# Fitting a Minibinder to the EIIB Domain of a Bacterial Sugar Transporter

This site sets a binder a mixed chemical problem. Positively charged arginines and a loop rich in hydrogen-bonding groups lie close to a nonpolar patch and an accessible stretch of strand backbone. The target is the PTS EIIB type-1 domain of the beta-glucoside-specific EIIBCA component from Bacillus subtilis, and the binder is a 92-residue miniprotein. All structures and changes in binding described here are computed, and none has been checked by experiment.

Target sequence: MDYDKLSKDILQLVGGEENVQRVIHCMTRLRFNLHDNAKADRSQLEQLPGVMGTNISGEQFQIIIGNDVPKVYQAIVRHSNLSDEK

Starting binder sequence: SPYALIGSVKLKNLPEEAMEELYEEFEKLGALVPIDPDPDGVDVAIIVPKGDKEKAKKAIKAFFDIVVKYGVISEEEAKKQAEEIWRKYKSQ

Co-folded model of the target and the binder:
Amino acid sequence: MDYDKLSKDILQLVGGEENVQRVIHCMTRLRFNLHDNAKADRSQLEQLPGVMGTNISGEQFQIIIGNDVPKVYQAIVRHSNLSDEK
Amino acid sequence: SPYALIGSVKLKNLPEEAMEELYEEFEKLGALVPIDPDPDGVDVAIIVPKGDKEKAKKAIKAFFDIVVKYGVISEEEAKKQAEEIWRKYKSQ
């Protein structure tokens, strides 16, 4: 899987890096705080290879990746100015 | 992706033996059940092959039968959530 390409596509489809307030991950999901959830293109995100689905829980925008999520997360941090948060 | 998320369920807790049974049963079904601890409990995804309505129905039933068996949620709450997930899936 090309994690660099996937991470760049995810960043674009969540509305760009400027729309991302915070990103973290758990065992299988990316968890975004977005400034505007409406800018996320859920249909296109769900067509990406390696994305199993998207979910909104409260205000948190979630992308279900599976067990490779840590590699996708690190690629997101690598291709952005977002902080690696714990 | 050849799979589709048909439901995301937040549980207060999930015993290890329930997790093991979910993984085993979903493997038999050809479905996926990613489990994620989070500060508010445990998030569980129900994921099936795209367009496979029979697997979707079986996966929803299996998930809620197991979490009721281990006392994670009540039978009444499970019925309500299962019906909501199925209704939303069918509307797609």

At the outset, binder Leu5 forms a backbone hydrogen bond with target Met52 and rests against target Ile64. Binder Leu32 and Ile47 also meet Met52, while binder Pro34 touches target Thr28. On the polar side, binder Asp36 engages the target's Cys26–Thr28 loop and Arg29, binder Ser8 hydrogen-bonds to the same arginine, and binder Asp43 forms a salt bridge with target Arg31. Each step mutates the running best and is compared with it.

## Step 1: Leu5Met

Against the target, Leu5Met makes for a slightly better predicted binder. This position in the binder's first strand keeps its backbone bond to target Met52 and its contact with Ile64, and now also reaches target Gly53. The longer, more flexible side chain probably settles more easily along the target strand. Met5 is carried forward.

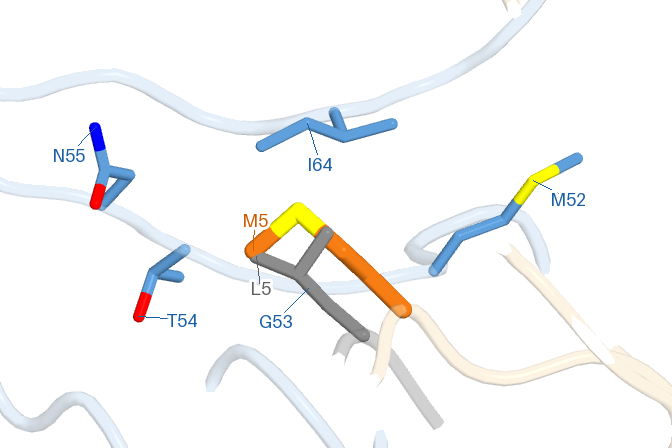
Leu5Met, with the old side chain in gray, the new one in orange, and target residues including Met52, Gly53 and Ile64 in blue. These views use one predicted model apiece and draw its polar contacts as dashes; the description keeps to bonds found in a majority of the models.

## Step 2: Pro34Phe/Ser91Ala

The predicted effect of Pro34Phe/Ser91Ala is that binding gets stronger. In the binder's second strand, proline touches only target Thr28, whereas phenylalanine extends across target Thr28, Met52, Ile64 and Gly66. Binder Val44 also gains a backbone hydrogen bond to target Arg29. Position 91, in the third helix, has no lasting contact in either form, so burial of the aromatic ring is the likelier cause, although this pair cannot establish it. Both mutations are kept.

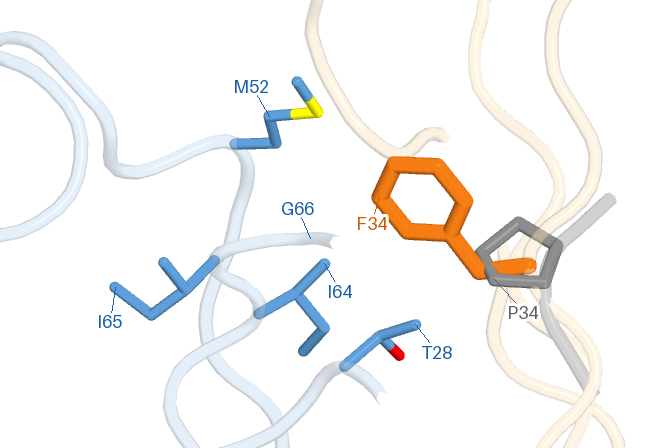
Pro34Phe beside target Thr28, Met52, Ile64 and Gly66.

## Step 3: Ser8Asn/Asp43Gly

Modelled binding deteriorates after Ser8Asn/Asp43Gly. In the first strand, Asn8 reproduces serine's contacts with target Arg29 and Asn55. In the third, Gly43 loses the salt bridge to target Arg31 and hardly reaches Arg29, and its neighbour Val44 loses its backbone bond. Removal of the charge is a plausible cause, though the mutations are not separated here. Neither is kept.

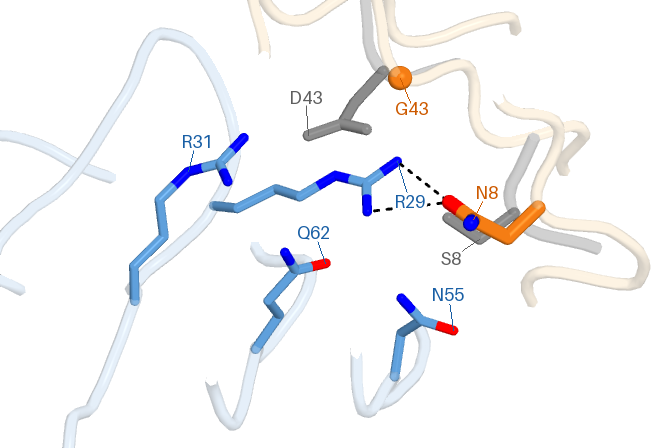
Ser8Asn/Asp43Gly with target Arg29, Arg31, Asn55 and Gln62.

## Step 4: Val44Tyr

Val44Tyr makes for an essentially unchanged binder in the prediction. Valine's backbone bond to target Arg29 disappears, and tyrosine only grazes that residue. Elsewhere, binder Ser1 gains contact with target Met52, while binder Lys10 approaches the like charge of target Arg31. Small gains and losses may cancel, and the running best retains valine.

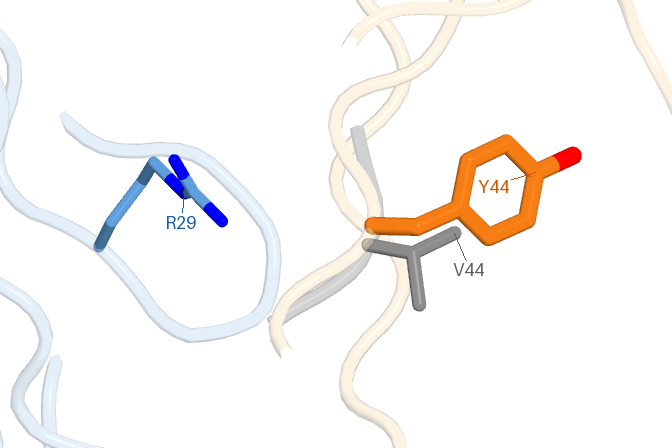
Val44Tyr near target Arg29.

## Step 5: Met5Asn/Asp43Ala/Pro49Glu

The expected effect of Met5Asn/Asp43Ala/Pro49Glu is that binding gets far weaker. Asn5 preserves the backbone bond but loses target Gly53 and places a polar amide against target Ile64. Ala43 cannot pair with target Arg31, and binder Ser8 and Val44 both lose their bonds to target Arg29. Position 49, in the third strand, has no persistent contact before or after. Simultaneous damage to the nonpolar and charged regions could explain the size of the loss. All three mutations are discarded.

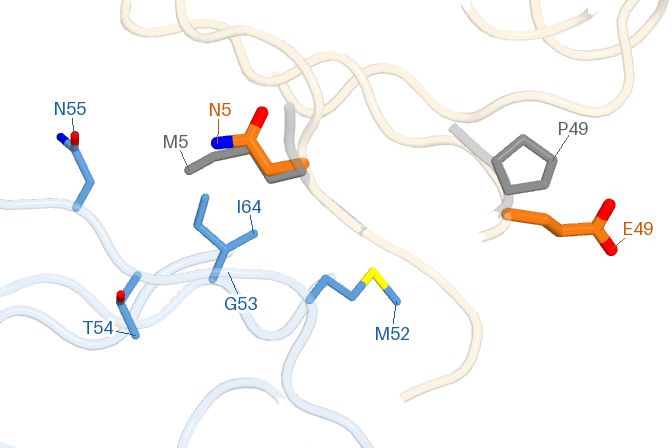
Met5Asn and Pro49Glu, with target Met52, Gly53 and Ile64.

## Step 6: Asp38Glu/Lys50Arg

Computed binding improves slightly after Asp38Glu/Lys50Arg. Asp38, in the second strand, scarcely reaches target Arg31, but glutamate, one methylene longer, forms a salt bridge with it. In a binder loop, Arg50 donates a hydrogen bond to the backbone of target Glu46, where lysine had no stable contact. Both mutations conserve charge while extending reach, and either may contribute. Both enter the running best.

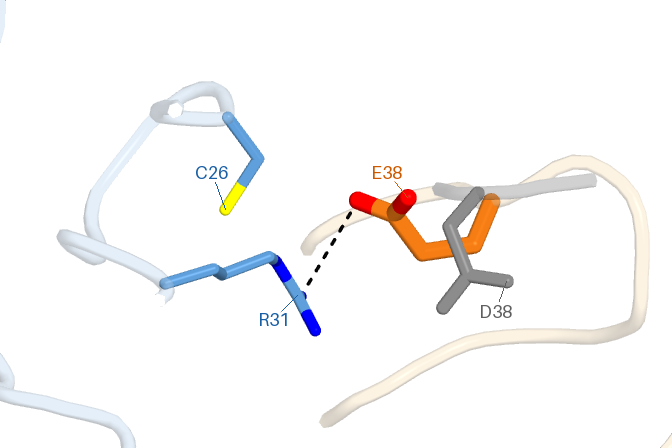
Asp38Glu with target Cys26 and Arg31.

## Step 7: Ser8Asn

On its own, Ser8Asn makes for about the same predicted affinity. Either small polar side chain hydrogen-bonds to target Arg29 and lies against target Asn55. This points to Asp43Gly as the probable source of the loss in step 3. Serine stays.

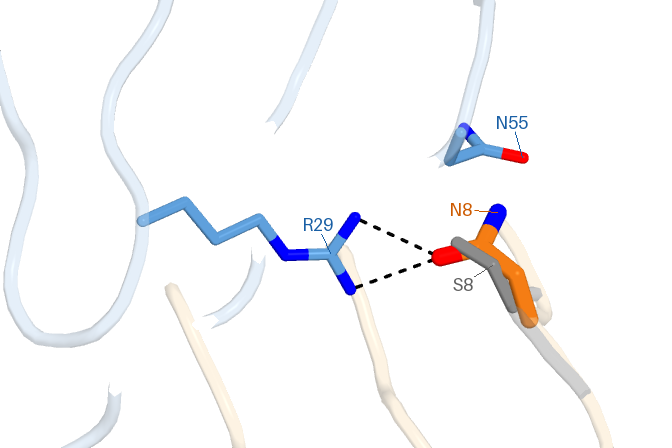
Ser8Asn with target Arg29 and Asn55.

## Step 8: Asp43Gln

With Asp43Gln, binding is expected to get weaker. Glutamine contacts target Arg29 and hydrogen-bonds to target Gln62, but gives up the salt bridge to Arg31. The bridge between binder Asp36 and target Arg29 goes too. A neutral amide appears to be a poor substitute for a carboxylate beside these arginines, in keeping with the glycine and alanine variants. Asp43 is retained.

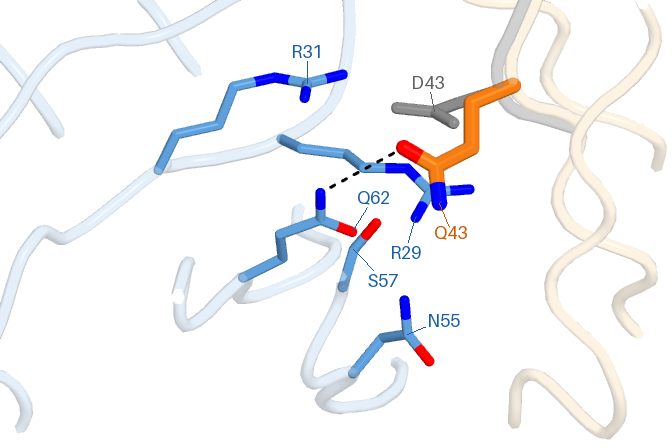
Asp43Gln among target Arg29, Arg31 and Gln62.

## Step 9: Phe34Pro

Predicted binding deteriorates after Phe34Pro. Proline keeps target Thr28 but loses target Met52, Ile64 and Gly66. Because binder Ala91 remains in place, this reversal isolates the contribution of phenylalanine, whose ring presumably shields the nonpolar patch from water. The running best keeps Phe34.

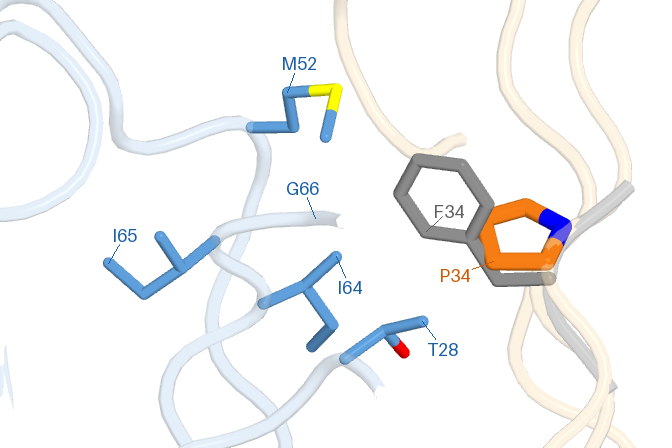
Phe34Pro with target Thr28, Met52, Ile64 and Gly66.

## Step 10: Phe34Ala/Arg50Lys

Phe34Ala/Arg50Lys makes for a worse binder in the model. Alanine, like proline, reaches only target Thr28, and Lys50 loses the hydrogen bond to target Glu46. The result fits a need for bulk at position 34, though the loop mutation may share the blame. Neither is adopted.

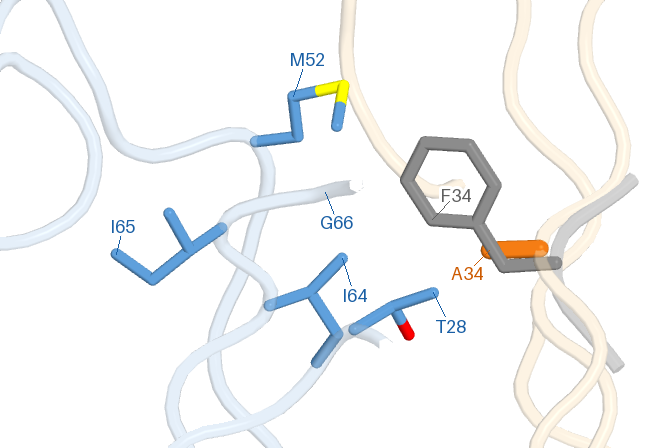
Phe34Ala with target Thr28, Met52, Ile64 and Gly66.

## Step 11: Ser1Tyr/Asp36Tyr/Glu38Ile

The computed effect of Ser1Tyr/Asp36Tyr/Glu38Ile is that binding gets much weaker. Beforehand, the N-terminal Ser1 only brushes the target, Asp36 bonds to target Thr28 and Arg29, and Glu38 pairs with target Arg31. The mutant cannot be placed reliably on the target, so its contacts are unknown. Replacing a small, well-anchored carboxylate at position 36 with a bulky ring is a reasonable suspect, but no single mutation can be blamed. The set is rejected.

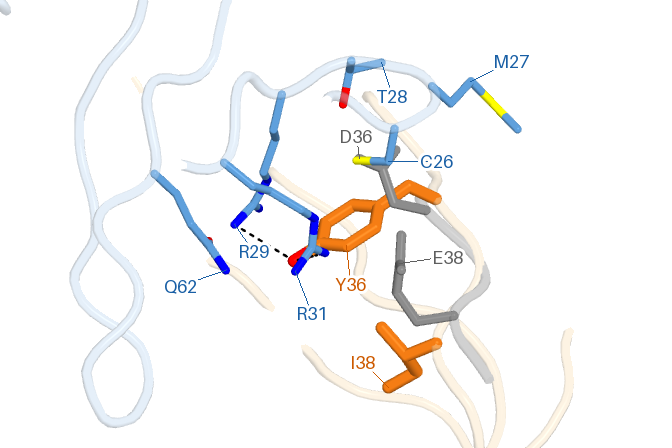
Asp36Tyr and Glu38Ile with target Cys26, Thr28, Arg29 and Arg31.

## Step 12: Met5Leu/Ser8Asn/Glu38Met

Modelled binding improves after Met5Leu/Ser8Asn/Glu38Met. Leu5 and Asn8 make the same contacts as the residues they replace. Met38 exchanges the salt bridge for nonpolar contact with target Cys26 while still lying against target Arg31. Meanwhile, the backbone of binder Ser1 gains hydrogen bonds to that of target Glu46, Gln47 and Leu48.

Earlier steps gave no advantage to Leu5 or Asn8, which suggests that Met38 or the newly anchored terminus is responsible, although neither is tested alone. All three mutations are carried forward.

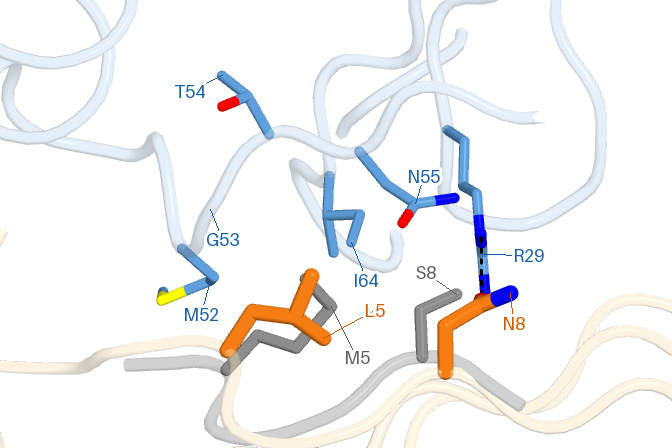
Met5Leu and Ser8Asn with target Arg29, Met52, Asn55 and Ile64.

## Step 13: Tyr3Val/Phe34Pro

Against the target, Tyr3Val/Phe34Pro makes for a poorer predicted binder. In the first strand, Val3 touches target Met52 as tyrosine did. Pro34 meets target Thr28 and Ile64 but loses Met52 and Gly66, and binder Leu5 loses its backbone bond to Met52. Given step 9, the missing Phe34 ring could suffice to explain this, leaving the effect of valine uncertain. The running best stands.

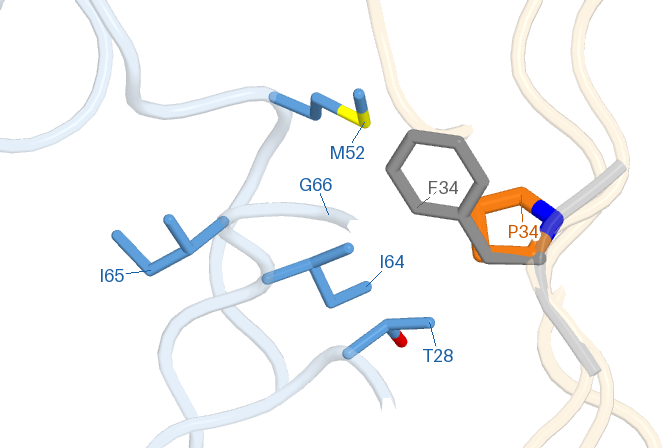
Phe34Pro beside target Thr28, Met52, Ile64 and Gly66.

## Step 14: Phe34Pro/Met38Asp

The expected effect of Phe34Pro/Met38Asp is weaker binding. Asp38 forms a salt bridge with target Arg31 but leaves target Cys26. Proline again loses target Met52 and Gly66, and binder Tyr3 and Leu5 lose their holds on Met52. The added ion pair apparently cannot make up for these losses, and neither mutation is kept.

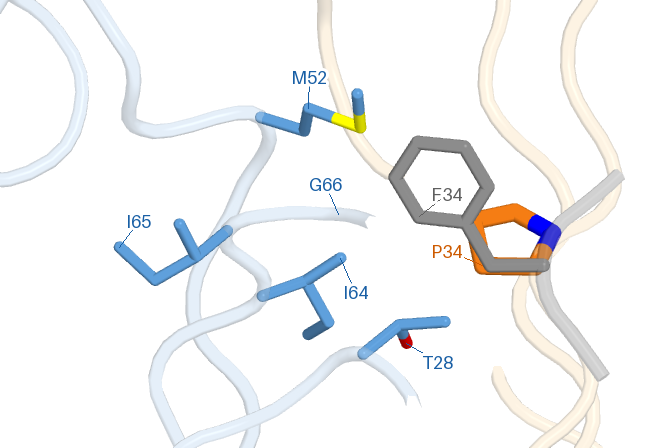
Phe34Pro shown with target Thr28, Met52 and Ile64 through Gly66.

## What the target asks of a binder

The best design overall comes from step 12 and is predicted to bind far better than the start, with a confidently modelled interface. Its net changes are Ser8Asn/Pro34Phe/Asp38Met/Lys50Arg/Ser91Ala.

Final binder sequence: SPYALIGNVKLKNLPEEAMEELYEEFEKLGALVFIDPMPDGVDVAIIVPRGDKEKAKKAIKAFFDIVVKYGVISEEEAKKQAEEIWRKYKAQ

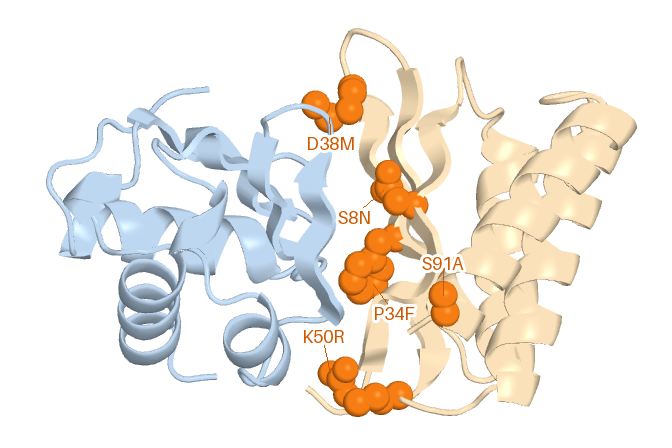
The final complex, with the target in pale blue, the binder in pale orange, and side chains that differ from the start as orange spheres.

Over the target's Met52–Ile64 patch, the predictions favor a large nonpolar side chain, phenylalanine, at binder position 34. Leucine or methionine suits position 5, whose backbone pairs with the target strand, and binder Tyr3, Ala45 and Ile47 complete this surface.

On the charged side, they favor aspartate at binder position 43, facing target Arg31, and, on less direct evidence, at position 36, facing the target's Cys26–Thr28 loop and Arg29. Serine and asparagine serve about equally at position 8. Position 38 need not be acidic, since methionine occupies it in the best design. Binder Ser1 and Arg50 add hydrogen bonds to the target backbone, though their separate worth is untested.

The changes to avoid, by these predictions, are shrinking residue 34 and neutralizing residue 43. A polar residue at position 5 and a bulky one at position 36 also deserve caution, as each appears in a combination with much weaker computed binding.